# Designing a minibinder against a Vibrio nucleotidyl transferase domain

The target, a polymerase nucleotidyl transferase domain-containing protein from Vibrio, or possibly one domain of it: MTLPVIDPKQPFQPEYQSAIADLVRFWRAGAGQALHSIYLYGSVARKTAQPNRSNLDVVVVTHGAFEENRATLINTIRWRFQKSYPWITDVSIKMATVEEIATLEAIFSWGFMLRHCCVCVYGDNLAECFGHYEPSWEIAKHWNMDVGDWLNYYRDKIAKASSEQEQISAQQMVAKKLLRASYSLIMYRDKQWFDDPIECGTHFLRYHPEKQLEIERLGLLLKQRAIPKRSVIGLLDSFGPWLVAQYKKTEFRIG

The starting binder, 84 residues long: SSRAAFERFVAEVQERLESMSDDEIDRLVDAVLSEARDPSSGRTRAFISRVKRLLRYLKRSDMESDIFKKLLDQLIALIEEFLR

Predicted structure:
Amino acid sequence: MTLPVIDPKQPFQPEYQSAIADLVRFWRAGAGQALHSIYLYGSVARKTAQPNRSNLDVVVVTHGAFEENRATLINTIRWRFQKSYPWITDVSIKMATVEEIATLEAIFSWGFMLRHCCVCVYGDNLAECFGHYEPSWEIAKHWNMDVGDWLNYYRDKIAKASSEQEQISAQQMVAKKLLRASYSLIMYRDKQWFDDPIECGTHFLRYHPEKQLEIERLGLLLKQRAIPKRSVIGLLDSFGPWLVAQYKKTEFRIG
Amino acid sequence: SSRAAFERFVAEVQERLESMSDDEIDRLVDAVLSEARDPSSGRTRAFISRVKRLLRYLKRSDMESDIFKKLLDQLIALIEEFLR
Repeated sequence: MTLPVIDPKQPFQPEYQSAIADLVRFWRAGAGQALHSIYLYGSVARKTAQPNRSNLDVVVVTHGAFEENRATLINTIRWRFQKSYPWITDVSIKMATVEEIATLEAIFSWGFMLRHCCVCVYGDNLAECFGHYEPSWEIAKHWNMDVGDWLNYYRDKIAKASSEQEQISAQQMVAKKLLRASYSLIMYRDKQWFDDPIECGTHFLRYHPEKQLEIERLGLLLKQRAIPKRSVIGLLDSFGPWLVAQYKKTEFRIG
Repeated sequence: SSRAAFERFVAEVQERLESMSDDEIDRLVDAVLSEARDPSSGRTRAFISRVKRLLRYLKRSDMESDIFKKLLDQLIALIEEFLR
């Protein structure tokens, strides 16, 4: 059984169609012959974006290293989109070369992302060269074996946060990671894949209903308000070690 | 010897990976990596599991032949380095 892909023929939401066309135009003009392909991921790619809340999440693939104009082009695009498309909260751009992607090191990161999380909006879709992915522990481990590092980093960042905005940002980042990491533990059994943290939590609970309270608390951390630091750190210190231990149990699983 | 086991592994996967069952893949991987310096260690056991997952992926993915050959050669090189 292979994992589903995002339907490339489903039209994007009307609010985003001009922005996507402009994105492609700007990259073609700025990167020229260096440009291989452009992809969207996240809520815009899934056609669930919300104006004034959703980013435009972009992957740009180039033939070789694209260093000369990179920062200038990205800054120009961000500036133009801020003026022309103020309902897009940020333009998030990831870049890679064709050579970086077509490797054993990248096939379950970039390759999986391009195949199952993206819609190709310009150029030849590289993911078609990689064939099909099945649910496997390689996907789960590659994406989320680092969850312990995230717990350590964000525990410290939340403890030291000096402003409400700083704390809210850190809460949201670690909560998204924990929800996605939780789902990855059961992806092999569920035979699906989800990028949305709320869906990740919902599907995870079908296999771990005893974690209902923890998943609900993680959902609260996604909201635009600071939760008392002691409560957040308490959640990280209780649920976090359990999750890390679950990943350790998968060390020798094949898939 | 380690070198002989590695060469048998390479010959088998290059010749017939696409027709091998998961059990055949698993046995082939177990056989070649039994020649590692510490075959019962956690590090070696984790590597064995990863090689099995990667070979199963390469077998099933139906990827383009040039990409398939490139990735298989990289995996073979990774195993050779691990056995060194």

The binder's helices 3 and 4 and their connecting loop cover a hydrophobic target patch of Leu104, Ile107, Phe108 and Phe130. Helix 3 also reaches the target's Glu134, Glu138 and Phe252. Below, residues numbered up to 84 are the binder's, and higher numbers are the target's. All structures and effects on binding come from a model, with nothing measured in the laboratory.

## The faces of helices 3 and 4

Q: Step 1 applies Arg45Lys/Arg53Lys/Ser61Asn/Lys70Arg to the starting design. What happens?

A: Predicted affinity falls sharply. The charges are preserved, but the binder shifts. Lys45 loses the target's Phe252, and Lys53 keeps the salt bridge to Glu138 but none of arginine's other contacts. Asn61 trades a backbone hydrogen bond with His132 for a bond to Phe130's backbone, and Arg70 loses the salt bridge to Glu99. Equal charge evidently does not ensure equal fit.

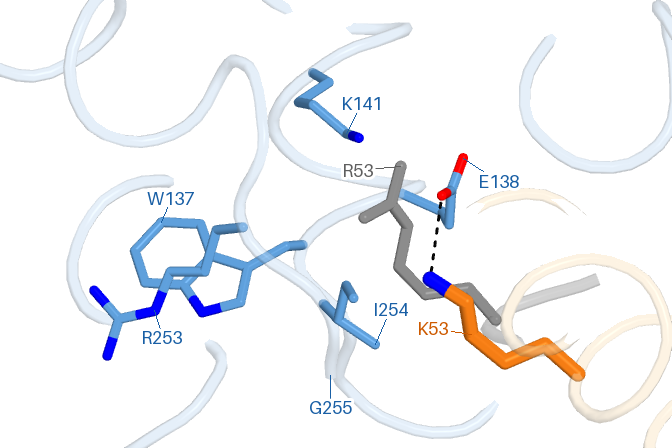
Arg53Lys near target Trp137, Glu138 and Lys141, with the old side chain gray, the new one orange and target residues blue. Each close-up shows one of several predicted models, with close polar atoms joined by dashes; the text follows the consensus of the predictions, so the two can differ.

Q: How does Leu54Val/Lys70Leu/Gln74Tyr fare in step 2?

A: It is predicted to be severely damaging, and the model cannot place the binder reliably. Leu54 lay against the target's Leu104, Phe108 and Glu138, which the shorter valine may struggle to reach. The other mutations replace side chains that hydrogen-bonded to the backbone of Ala102 and Leu104.

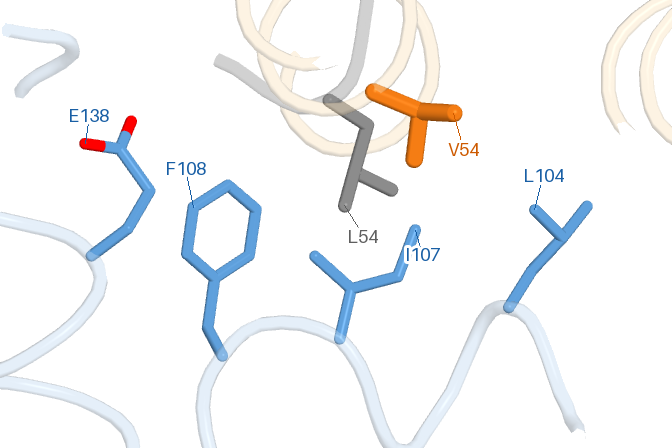
Leu54Val beside target Leu104, Ile107 and Phe108.

Q: Step 3 tries Ala46Met/Arg50Asn/Lys52His/Arg56Ile, all on helix 3. What is the effect?

A: The set is predicted to impair binding greatly, leaving no dependable structure to inspect. Previously, Ala46 touched the target's Phe252, Lys52 and Arg56 lay along Ile254, and Arg50 paired with Glu138. Removing several positive charges near an acidic surface may contribute.

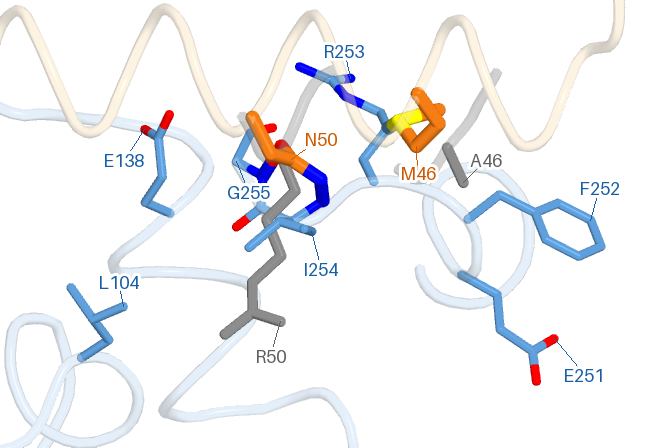
Ala46Met and Arg50Asn with target Glu138, Phe252 and Ile254.

Q: What follows from Leu54Asn/Tyr57Pro/Ile67Asn in step 4?

A: Predicted affinity falls steeply, and the binding mode becomes uncertain. Leu54, Tyr57 and Ile67 together covered the target's hydrophobic patch. Asparagine is a polar substitute for nonpolar side chains, and proline, lacking a backbone NH, probably disrupts helix 3.

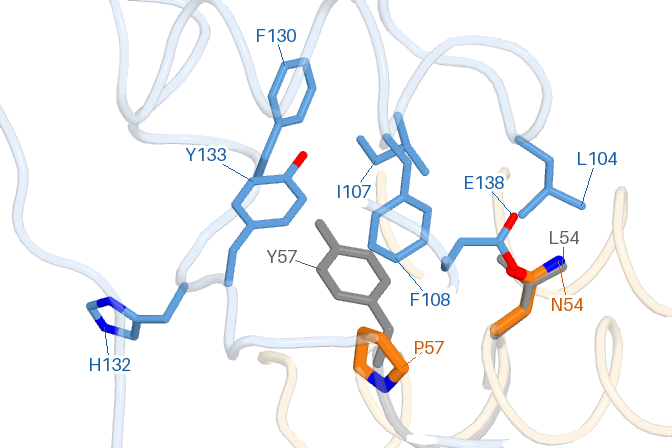
Tyr57Pro and Leu54Asn, overlaid on the earlier pose, near target Ile107, Phe108 and Tyr133.

## Around the target's Phe108 and Phe130

Q: Step 5 introduces Arg50Tyr/Met63Leu/Leu71Phe. What happens?

A: The combination is predicted to improve binding and becomes the running best. Phe71 keeps leucine's contacts with the target's Thr103, Leu104 and Ile107 and also reaches Phe130, which Leu63 touches as methionine did. Tyr50 gives up the Glu138 salt bridge to rest against Phe108 and Glu138. Arg53 loses its bridge too, along with its closeness to the positive Lys141. Broader aromatic packing plausibly outweighs the lost ion pairs, though no single mutation can be credited.

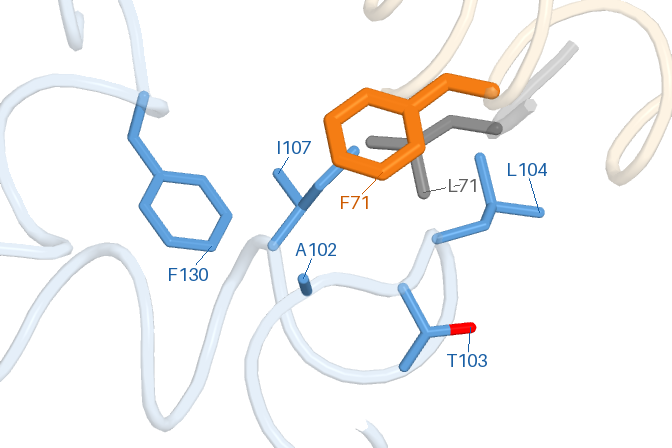
Leu71Phe among target Thr103, Leu104, Ile107 and Phe130.

Q: Building on that design, what does Ser49Tyr/Leu54Trp/Lys70Val do in step 6?

A: It is predicted to be strongly damaging. Tyr49 meets the target's Phe252 and Ile254 but loses serine's hydrogen bond to the Arg253 backbone. Trp54 exchanges Ile107 for the charged Glu105, and Val70 lets go of Ala102. The added bulk apparently cannot replace the lost hydrogen bonds and leucine's fit.

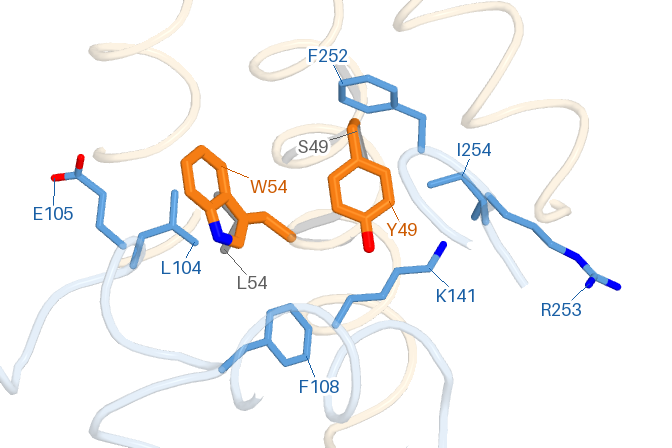
Ser49Tyr and Leu54Trp near target Glu105, Phe108 and Phe252, with the old binder overlaid on the new pose.

Q: What comes of Leu63Glu/Phe71Met/Leu78Ala in step 7?

A: Predicted affinity falls a long way, with no trustworthy placement of the binder. Leu63 and Phe71 both touched the target's Phe130, and a carboxylate and a flexible methionine probably cover that ring less well. Leu78 only grazed Leu104, though it may also support the binder's fold.

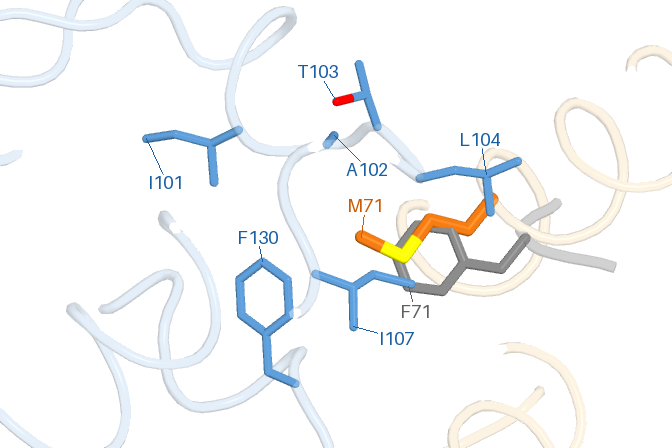
Phe71Met beside target Leu104, Ile107 and Phe130.

Q: Step 8 makes Tyr50Phe/Arg60Tyr/Gln74Thr. How does it compare?

A: These mutations are predicted to impair binding severely, and the modelled complex is unreliable. Phe50 keeps the ring that met the target's Phe108, losing only a hydroxyl. Likelier costs are Tyr60, which cannot form arginine's salt bridge with Glu134, and Thr74, which may be too short to hydrogen-bond to Leu104's backbone.

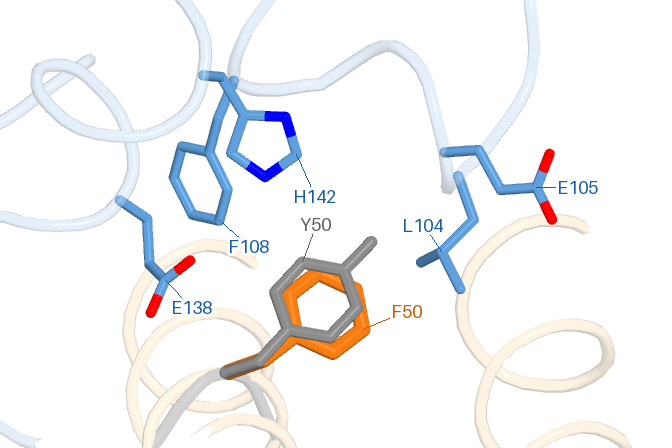
Tyr50Phe, overlaid on the earlier pose, near target Phe108 and Glu138.

## The connecting loop and its flanking helices

Q: What does Arg53Ala/Ser61Ala/Glu64Pro/Ile67Met bring in step 9?

A: Predicted affinity rises, making this the running best. Ala53 still touches the target's Phe108 and Glu138, though no longer Ser136. Ala61 loses Gly131 but keeps the backbone hydrogen bond to His132, and Met67 retains Cys129. Pro64 brushes Glu128 and Cys129, where glutamate had no lasting contact. Ser49 switches its hydrogen bond from Arg253 to Lys141. These modest changes do not clearly explain the gain. Alanine may stabilize the helix, while proline may stiffen the loop and removes a negative charge near Glu128.

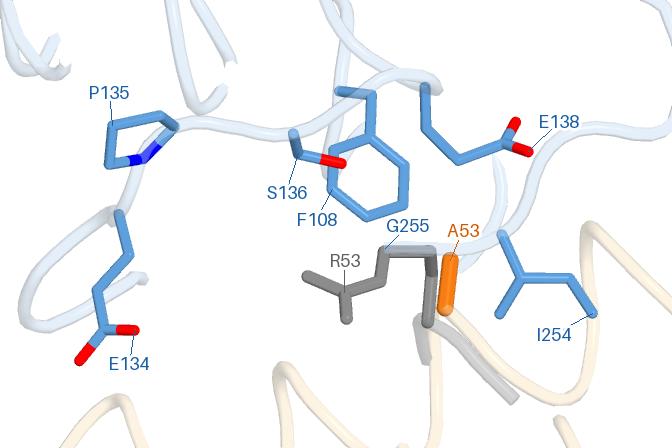
Arg53Ala near target Phe108, Ser136 and Glu138.

Q: Step 10 applies Arg45Gly/Tyr50Arg/Phe71Leu to the updated design. What results?

A: The set is predicted to be damaging. Gly45 hardly reaches the target's Phe252. Arg50 loses Phe108 without recovering its original salt bridge, and Leu71 loses Phe130, although Met67 now touches it. This supports a role for the rings at 50 and 71, but the helix-weakening glycine could share the blame.

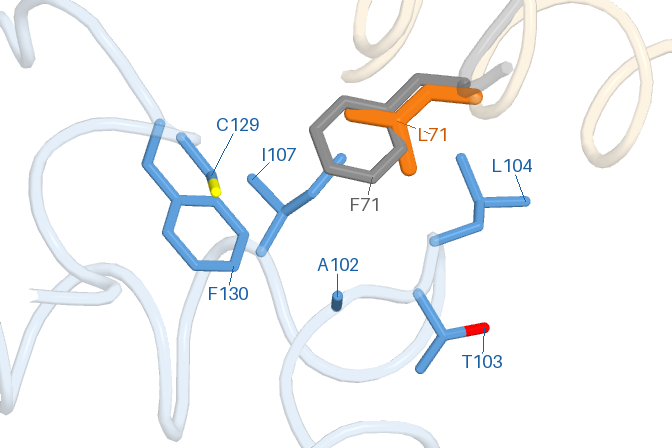
Phe71Leu with target Leu104, Ile107 and Phe130.

Q: How does Leu54Ile/Tyr57Val/Ala61Lys/Leu63Gln do in step 11?

A: Predicted affinity falls. Ile54 keeps leucine's partners, and Val57 touches the target's Ile107, Phe108, Gly131 and Tyr133 but cannot hydrogen-bond to Phe130's backbone. Lys61 loses the His132 bond, and Gln63 leaves Phe130. Further along helix 3, Ala46 and Ser49 lose Phe252. A looser hold on the target's 130–132 stretch is a plausible cause.

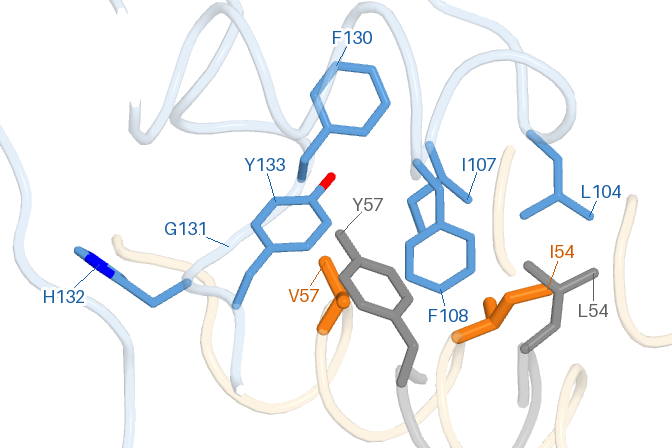
Tyr57Val and Leu54Ile near target Ile107, Phe108, Phe130 and Tyr133.

Q: And Ala46Ile/Arg56Ile/Phe71Leu in step 12?

A: This variant is predicted to impair binding. Ile46 keeps the target's Phe252 and adds Glu251, Ile56 loses only faint contacts with Ile254 and Gly255, and Leu71 again falls short of Phe130. The missing ring is the clearest loss, although two β-branched isoleucines could also weaken helix 3.

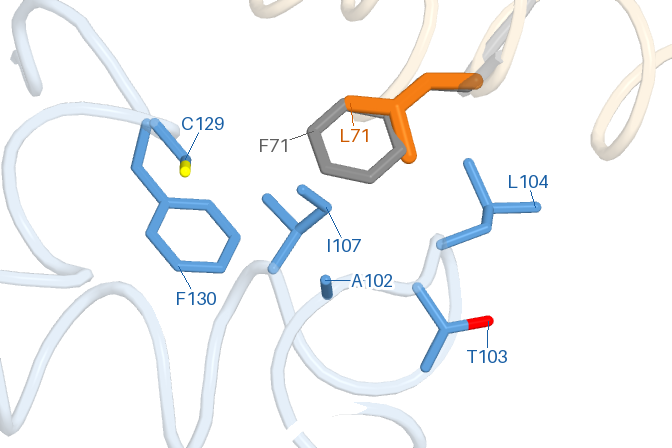
Phe71Leu beside target Thr103, Ile107 and Phe130.

## Facing the target's 129–133 stretch and Phe252

Q: Step 13 brings in Ala46Asp/Tyr57Asp/Met67Val. What happens?

A: A large fall in affinity is predicted, with no convincing bound arrangement. Ala46 faced the target's Phe252, Tyr57 sat against Ile107 and Tyr133, and Met67 touched Cys129. Aspartates are costly to bury against such nonpolar groups and may be repelled by nearby target glutamates.

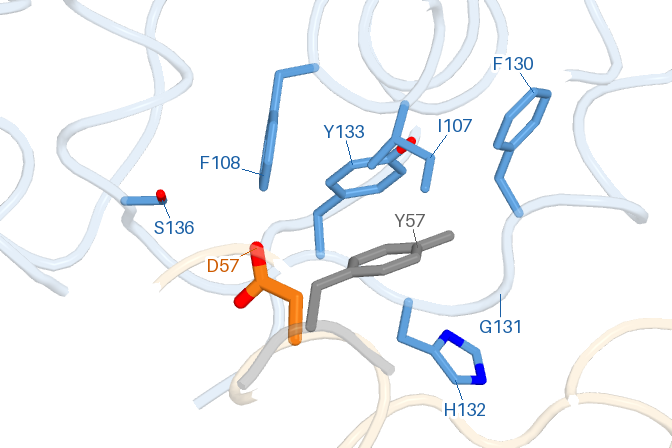
Tyr57Asp, overlaid on the earlier pose, near target Ile107, Phe130 and Tyr133.

Q: What is the outcome of Ser49Asp/Tyr57Phe/Met67Phe/Phe71Leu in step 14?

A: It is predicted to be heavily damaging. Phe57 still lies against the target's Ile107 and Tyr133 but lacks the hydroxyl to bond with Phe130's backbone. Phe67 adds Ala102 and Phe130 as Leu71 loses the latter. Asp49 gives up Lys141 and Phe252 and skims the like-charged Glu138, while Arg45 and Lys52 lose Phe252 and Ile254. The new ring at 67 apparently cannot offset these losses.

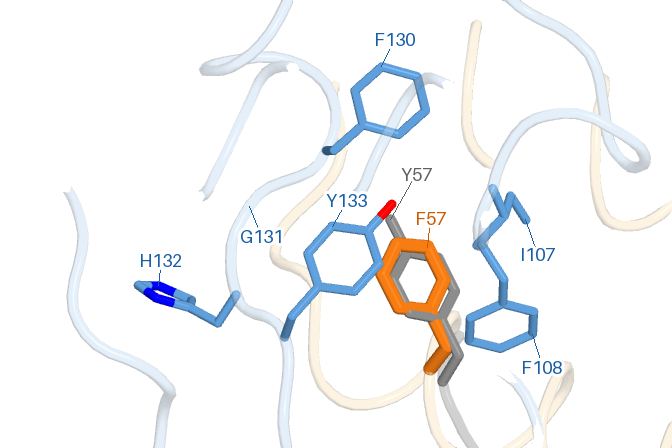
Tyr57Phe among target Ile107, Phe130 and Tyr133.

Q: What does Ser49Tyr/Ala61Leu/Leu75Lys do in step 15?

A: Predicted affinity falls markedly, and the model leaves the binder's position unresolved. Tyrosine may not reproduce Ser49's hydrogen bond to the target's Lys141, leucine may crowd the backbone pairing with His132, and lysine puts a charge where Leu75 met Leu104.

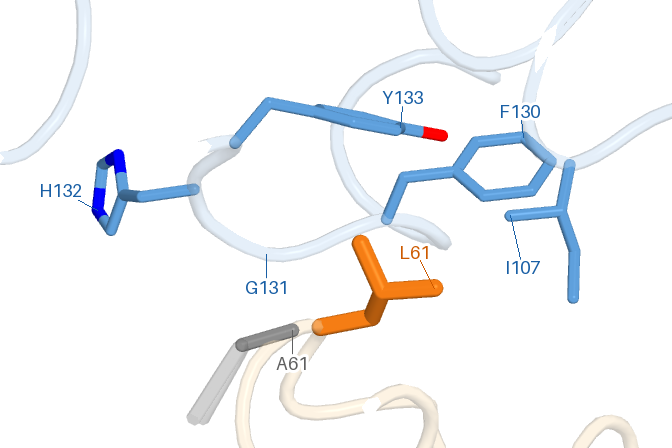
Ala61Leu near target Gly131, His132 and Tyr133.

## What the target wants from a binder

The overall best is the step 9 design, carrying Arg50Tyr/Arg53Ala/Ser61Ala/Met63Leu/Glu64Pro/Ile67Met/Leu71Phe. It is predicted to bind far better than the start, with a confidently modelled interface.

Its sequence: SSRAAFERFVAEVQERLESMSDDEIDRLVDAVLSEARDPSSGRTRAFISYVKALLRYLKRADLPSDMFKKFLDQLIALIEEFLR

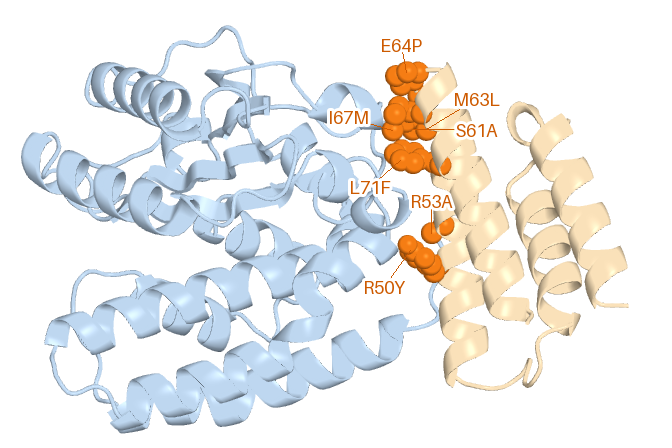
The final complex, with the target pale blue, the binder pale orange and side chains that differ from the start as orange spheres.

Because mutations always came in groups, each preference is an inference. The predictions favor close hydrophobic coverage of the target's Leu104, Ile107, Phe108 and Phe130, using aromatic rings at binder positions 50 and 71 and leucines at 54, 63 and 75. Tyr57 offers both a ring and a hydrogen bond to Phe130's backbone.

Around this core, they favor small residues at 46, 49, 53 and 61, with Pro64 and Met67 near Cys129. They also favor keeping Arg45 against Phe252, Arg60 paired with Glu134, and Lys70 and Gln74 bonded to the target's backbone. Salt bridges to Glu138 appear dispensable.

The predictions argue against charged or strongly polar groups on the hydrophobic patch, aspartate or proline along helix 3's binding face, and extra bulk at 49, 54 or 61.